Interviewer: The target is the Transposase IS66 central domain-containing protein from Burkholderiaceae, possibly just one domain of it.

Target sequence: MFTDVLKSQKNKPSPRVARALEYFQALYQVEALAKGELPDGDTRASYTHRLRQQHTVPLLNTFKAWLDDLAPKVLTLP

Starting minibinder: MSERSVEEIAEELREILREDGIPVEELSEEDDDDLPDAFEAWSDRLKRVLIASLSGESREEKERTFRLFDAGGRRVIEALREP

Folding the sequences together gives this model.
């Protein structure tokens, strides 16, 4: 889905749309990685938790910060 | 052919914010059970913000954009809710 949008574009998506797609792609890829091969010493649950803390949490913090900065610039413009 | 890893995408996104001087507040802890609800709230805000940012675009383009992120958001939420 996300890759198809980027590949099929005849007109460039706006920078804001493209960046939002990168956040969604990254978040989904963390989940895909968590379903992959387990490292030694992990259960599925422990591996998923560690990947989410290592990647998803910082991605969501970054996503929130980006939105908090963007929203007032867009929603308050006449 | 290399696709960018999660780490490469995350680093690029952080670098963009750093260059713009946008501070990123780190949460002291995050429960796995809270992640889908947090993302859902921010995804809902994203849809409104993106539509506003596309004010000069056609209704069809706005609707297409909304549906794309609505569908993509559901896929992310569903994945986050699976153990």
């Amino acid at each position: 889905m996300f890759t198809d949008v980027l590949k099929s574009q005849k007109n460039k998506p706006s920078p804001r749309v493209a960046r939002a797609l990168e956040y969604f792609q990254a978040l989904y890829q963390v989940e895909a990685l968590a379903k992959g091969e387990l490292p030694d010493g992990d259960t599925r649950a422990s591996y998923t938790h560690r990947l989410r803390q290592q990647h998803t949490v910082p991605l969501l913090n970054t996503f929130k910060a980006w939105l908090d900065d963007l929203a007032p610039k867009v929603l308050t413009l006449p | 052919m290399s696709e960018r890893s999660v780490e490469e995408i995350a680093e690029e996104l952080r670098e963009i914010l750093r260059e713009d001087g946008i501070p990123v507040e780190e949460l002291s802890e995050e429960d796995d059970d809270d992640l889908p609800d947090a993302f859902e709230a921010w995804s809902d805000r994203l849809k409104r913000v993106l539509i506003a940012s596309l004010s000069g675009e056609s209704r069809e383009e706005k609707e297409r954009t909304f549906r794309l992120f609505d569908a993509g958001g559901r896929r992310v939420i569903e994945a986050l809710r699976e153990p």

Designer: All structures and effects on binding here are computed, based on how a structure prediction model judges the interface, and none is measured.

Interviewer: The first trial is L13V/F39W. In the starting design, our reference, binder Leu13 touches target Arg19, Glu22 and Tyr23, while binder Phe39 lies against target Phe24, Leu27, Leu60 and Phe63. What happens?

Designer: Predicted affinity is far lower. The complex cannot be placed reliably, so there are no new contacts to interpret. Tryptophan may crowd that hydrophobic patch, or valine may be too short.

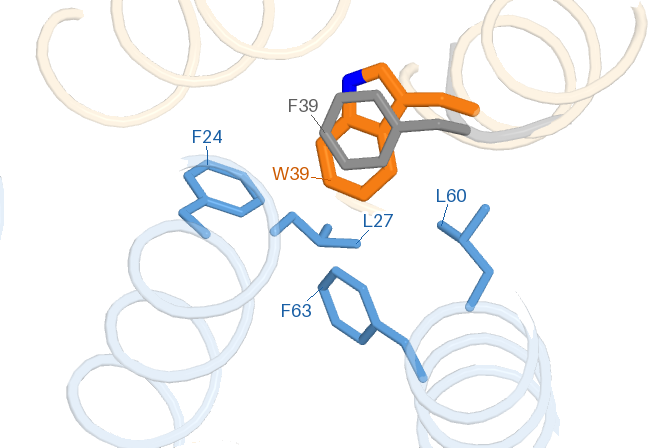
F39W beside target Phe24, Leu27, Leu60 and Phe63, with the old side chain gray, the new one orange and target residues blue. Throughout, dashed lines are the polar contacts of just the one model drawn; only those that persist from model to model count as bonds in the text.

Interviewer: What about L13I/V49I/L80W? Besides Leu13, this alters binder Val49, next to target Leu70 and Ala71, and binder Leu80, next to target Glu31 and Arg52.

Designer: The predicted effect is negative. Binder Ile49 adds target Leu67, and binder Trp80 hydrogen-bonds to target Glu31. But binder Ile13 trades its old partners for target His55 and Leu59, and neighboring contacts change. A shifted first helix may outweigh the gains.

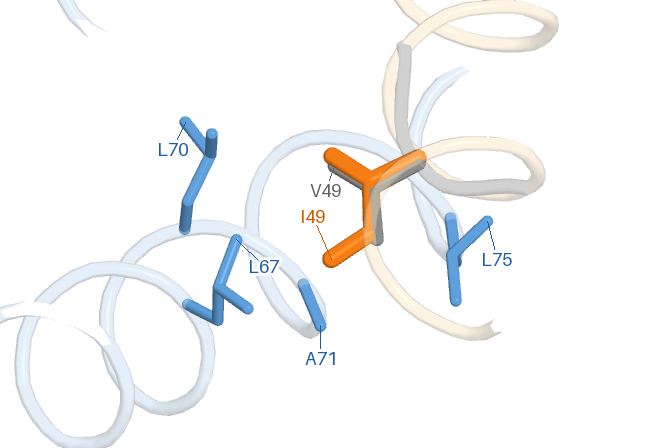
V49I with target Leu67, Leu70, Ala71 and Leu75.

Interviewer: Next is A10Q/E12G/L27I. Binder Ala10 meets target Leu59, binder Glu12 sits near the like-charged target Glu22, and binder Leu27 rests on target Asn61.

Designer: Predicted affinity is about the same. Binder Gln10 hydrogen-bonds to target His55, Gly12 removes the like-charge pairing, and Ile27 only grazes target Val57. Gains and losses may cancel, since glycine also tends to destabilize helices.

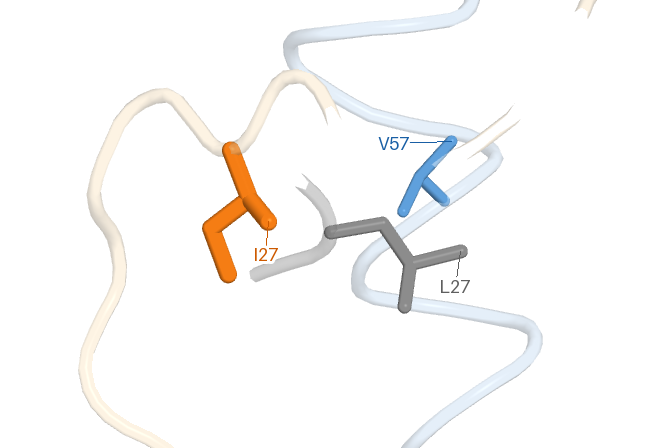
L27I near target Val57, with the old binder laid onto the new pose.

Interviewer: And L35I/L46P? In the binder's second helix, Leu35 touches target Arg52 and Leu60, and Leu46 nestles among target Ala20, Phe24, Phe63, Trp66 and Leu67.

Designer: Predicted affinity is lower. Binder Ile35 keeps only target Arg52, and binder Pro46 only target Leu67. Proline probably leaves the pocket underfilled and strains the helix, though both edits shed contacts.

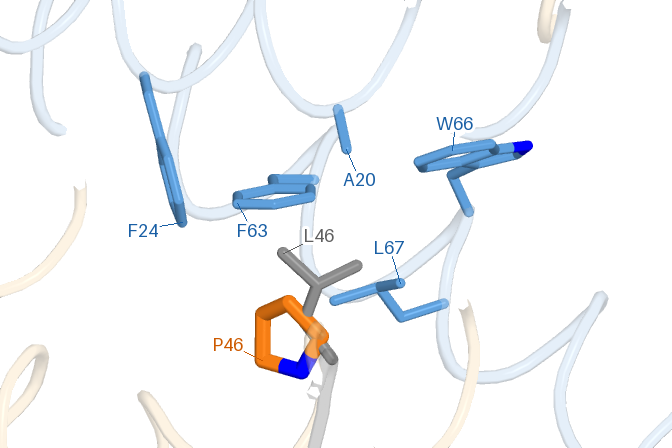
L46P with target Ala20, Phe24, Phe63, Trp66 and Leu67.

Interviewer: L46I/S53L changes that same leucine, along with binder Ser53, which touches target Val74. How does it fare?

Designer: The predicted effect is strongly negative. Binder Ile46 loses target Ala20 and Phe24, suggesting that leucine's shape matters as well as its hydrophobicity. Binder Leu53 brings a nonpolar group against the charged target Arg16, which may also cost something.

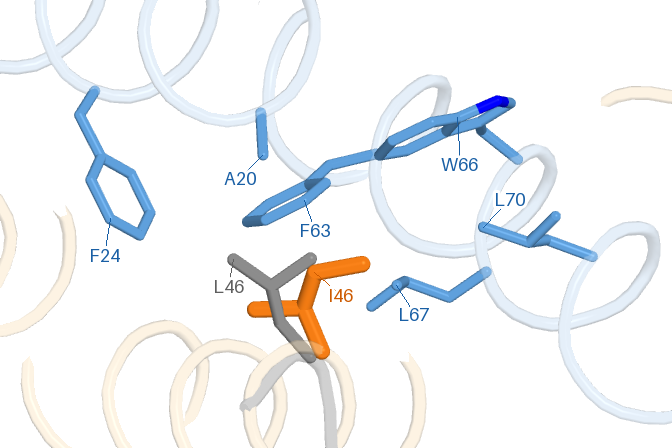
L46I with target Ala20, Phe24, Phe63, Trp66, Leu67 and Leu70.

Interviewer: Then L13M/F39W, again replacing the binder leucine by target Arg19, Glu22 and Tyr23 and the phenylalanine in the hydrophobic patch?

Designer: Predicted affinity is much lower. Binder Met13 retains only target Tyr23. Binder Trp39 touches the same residues as phenylalanine, so its contacts reveal no penalty, though the larger ring may fit awkwardly.

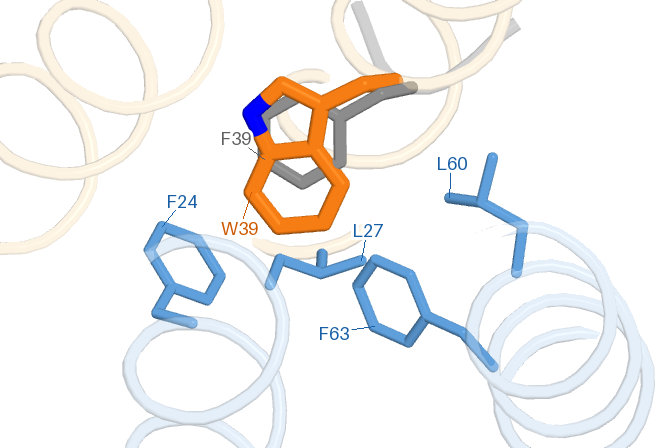
F39W with target Phe24, Leu27, Leu60 and Phe63.

Interviewer: Consider L13M/R75Q/L80F. Along with Leu13, it changes the binder's third helix, where Arg75 touches target Met1 and Leu80 touches target Glu31 and Arg52.

Designer: The predicted effect is neutral. Binder Met13 keeps leucine's partners this time, Gln75 adds target Phe2, and Phe80 reaches target Thr56. Methionine seems tolerable here, which points to Trp39 as the likelier problem in the previous trial.

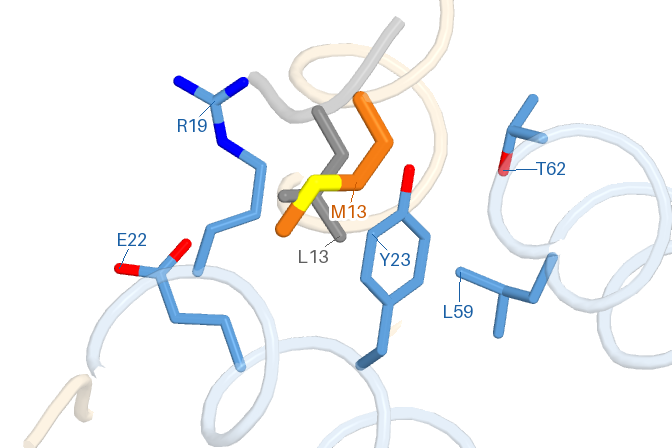
L13M with target Arg19, Glu22, Tyr23, Leu59 and Thr62.

Interviewer: What of R14E/I16T/F39T? Binder Arg14 brushes target Thr62, binder Ile16 leans on target Arg19, and Phe39 occupies its hydrophobic patch.

Designer: Predicted affinity is far lower, and no dependable binding arrangement emerges. A small, polar threonine would cover the patch poorly, but the other edits could share the blame.

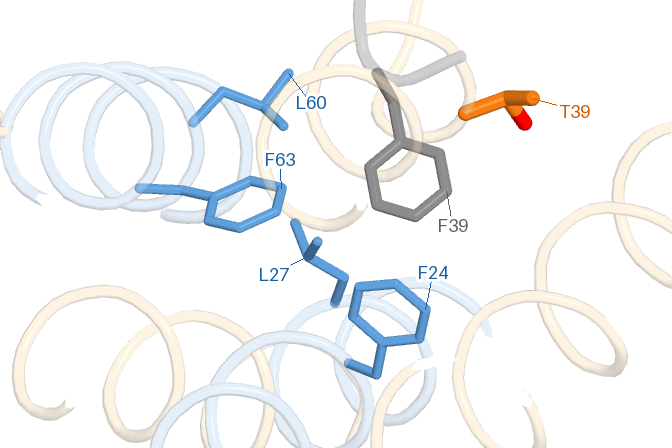
F39T near target Phe24, Leu27, Leu60 and Phe63, with the variant laid onto the earlier design's pose.

Interviewer: Next comes W42L/K62R. Binder Trp42 lies against target Leu60, Phe63 and Lys64, while binder Lys62 has no lasting target contact.

Designer: The predicted effect is positive, and this becomes the reference. Binder Leu42 keeps those partners and adds target Leu67, so a smaller side chain may settle in more comfortably. Binder Arg62 stays clear of the target, which makes leucine the likelier contributor, though it is not isolated.

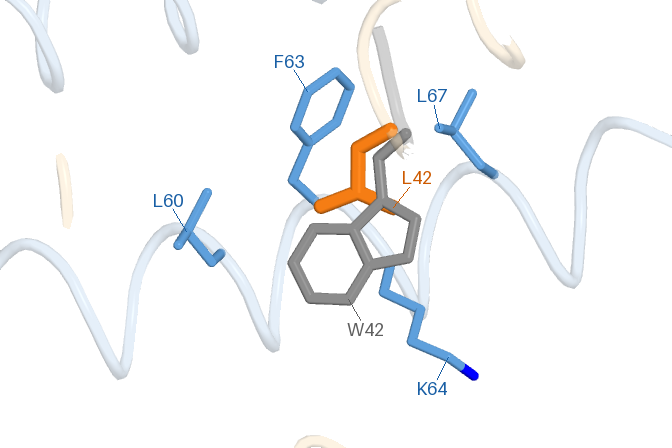
W42L with target Leu60, Phe63, Lys64 and Leu67.

Interviewer: What does L80F do alone? Binder Leu80 now touches target Glu31, and its backbone hydrogen-bonds to target Arg52.

Designer: Predicted affinity is higher, so Phe80 joins the reference. It preserves both interactions and extends to target Thr56, probably covering more surface. Context seems to matter, since the earlier combination containing it was neutral and the one with tryptophan here was negative.

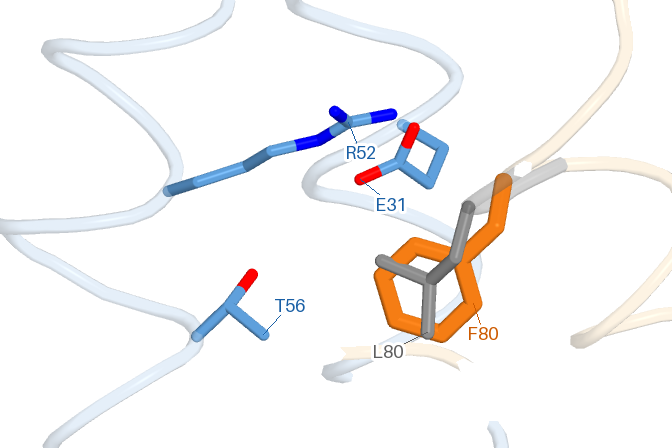
L80F with target Glu31, Arg52 and Thr56.

Interviewer: And F39L alone? In this reference, binder Phe39 contacts target Phe24, Leu27 and Leu60.

Designer: The predicted effect is strongly negative. Binder Leu39 reaches only target Leu60, and binder Leu42 loses target Leu67. This isolates the position: hydrophobicity is not enough. Phenylalanine's flat ring apparently spans a patch that leucine cannot, without tryptophan's bulk.

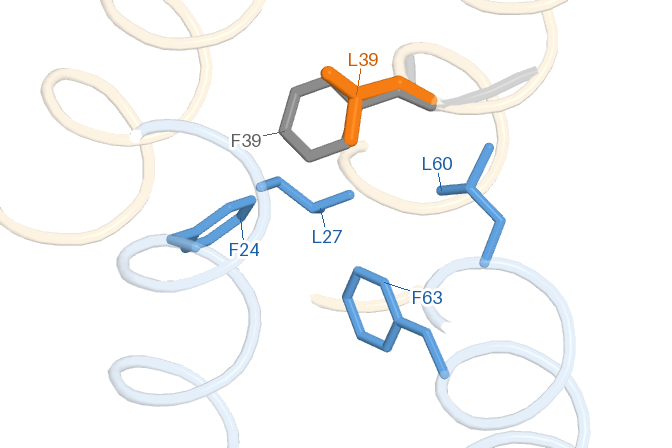
F39L with target Phe24, Leu27, Leu60 and Phe63.

Interviewer: How about V49I/S53D/E57R? Binder Val49 touches target Leu70 and Ala71, binder Ser53 touches target Val74, and binder Glu57 sits in a loop without a stable partner.

Designer: Predicted affinity is higher, and all three edits enter the reference. Binder Ile49 adds target Leu67 and Val74, Asp53 forms a salt bridge with target Arg16, and Arg57 skims target Ser14. Fuller packing and charge pairing are both plausible causes, although Ile49 also appeared in an earlier losing combination.

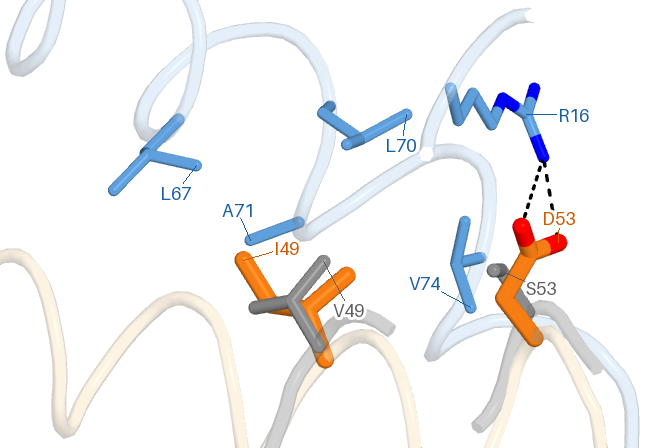
V49I/S53D with target Arg16, Leu67, Leu70, Ala71 and Val74.

Interviewer: Now V6H/F39I/L54N. Binder Val6 touches target Ala26, Val30 and His55, with a backbone hydrogen bond to target Gln29. Phe39 spans its patch, and binder Leu54 meets target Val17.

Designer: Predicted affinity is far lower. Binder His6 contacts only target Leu33, Ile39 only target Leu60, and Asn54 hardly reaches target Val17. Each gives up nonpolar contact, and isoleucine echoes the shortfall of leucine at 39.

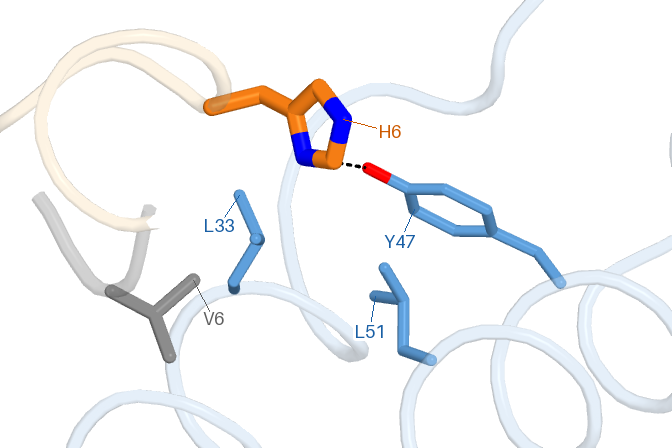
V6H with target Leu33, Tyr47 and Leu51, the old binder laid onto the new pose.

Interviewer: V6F/L68A/E82S changes that valine too. Binder Leu68 touches target Met1, Val5 and Leu21, while binder Glu82 only brushes target Lys35.

Designer: The predicted effect is neutral. Binder Phe6 keeps valine's contacts and adds packing with target Gln29 and Leu33. Binder Ala68 retains just a faint touch on target Leu21, and Ser82 remains marginal. The ring's gain may offset the lost leucine.

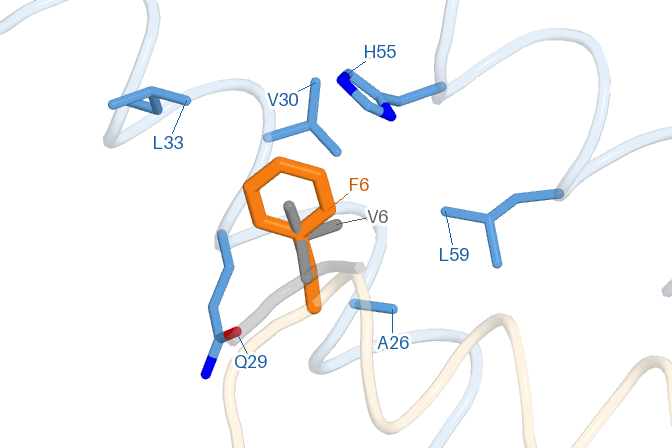
V6F with target Ala26, Gln29, Val30, Leu33, His55 and Leu59.

Interviewer: What about D53E? Binder Asp53 pairs with target Arg16 and touches target Val74.

Designer: Predicted affinity is essentially unchanged, so aspartate stays. Binder Glu53 keeps the salt bridge and exchanges target Val74 for a hydrogen bond to target Ser14. The negative charge seems to matter more than side-chain length.

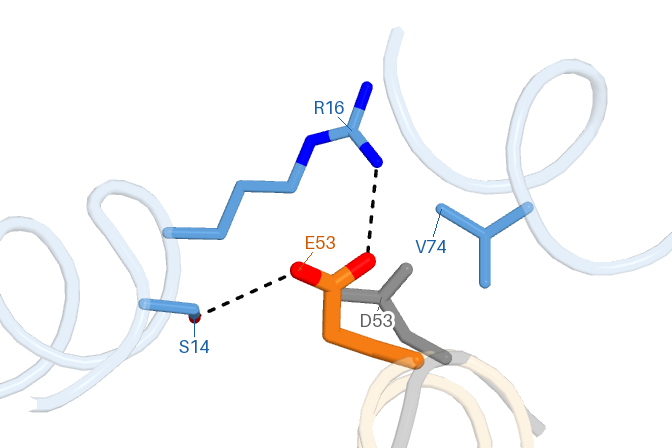
D53E with target Ser14, Arg16 and Val74.

Interviewer: And R4H/L42F/S43D? Binder Arg4 has a salt bridge to target Glu22 and a backbone hydrogen bond to target Gln29. Binder Leu42 touches target Leu60, Phe63, Lys64 and Leu67, and binder Ser43 grazes target Phe24.

Designer: The predicted effect is negative. Binder His4 loses both interactions, while Phe42 and Asp43 keep the old contacts. The missing salt bridge is the visible suspect, but extra bulk at 42 or a charge beside target Phe24 could contribute.

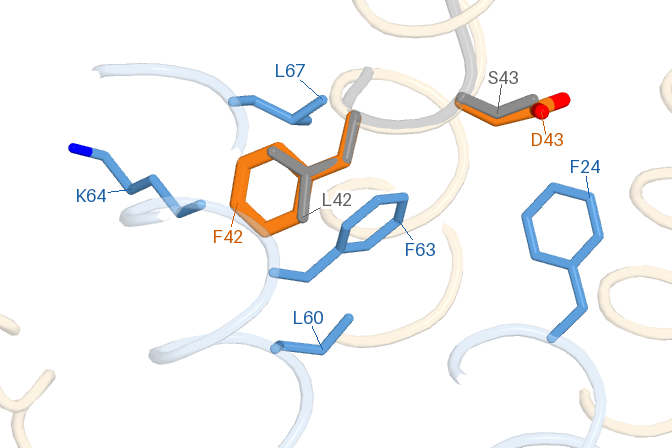
L42F/S43D with target Phe24, Leu60, Phe63, Lys64 and Leu67.

Interviewer: Which design comes out best overall?

Designer: The one carrying W42L/V49I/S53D/E57R/K62R/L80F. Its predicted affinity is far higher than the starting design's, and its interface is modelled with confidence.

Final sequence: MSERSVEEIAEELREILREDGIPVEELSEEDDDDLPDAFEALSDRLKRILIADLSGRSREERERTFRLFDAGGRRVIEAFREP

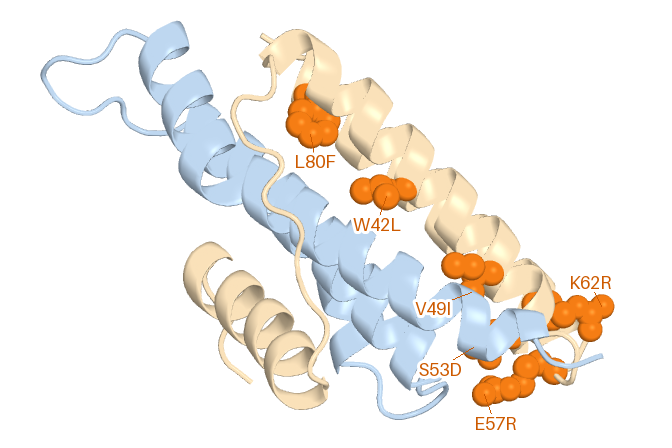
The final complex, with the target pale blue, the binder pale orange and side chains that differ from the start as orange spheres.

Interviewer: So what does this target want from a binder?

Designer: The predictions favor a closely fitted hydrophobic face on the binder's second helix. That means Phe39 against target Phe24, Leu27 and Leu60, Leu46 among target Ala20, Phe24, Phe63 and Trp66, and Leu42 and Ile49 reaching target Leu67. They also favor Phe80 beside target Glu31 and Thr56, an acidic residue at binder position 53 facing target Arg16, and binder Arg4 paired with target Glu22. Binder positions 6 and 13 appear more accommodating, with phenylalanine and methionine respectively tolerated in combinations.

The predictions argue most clearly against replacing binder Phe39, whether with something larger, aliphatic or polar. They also disfavor proline or isoleucine at 46, valine or isoleucine at 13, and aromatic bulk at 42, though that evidence comes from combined edits.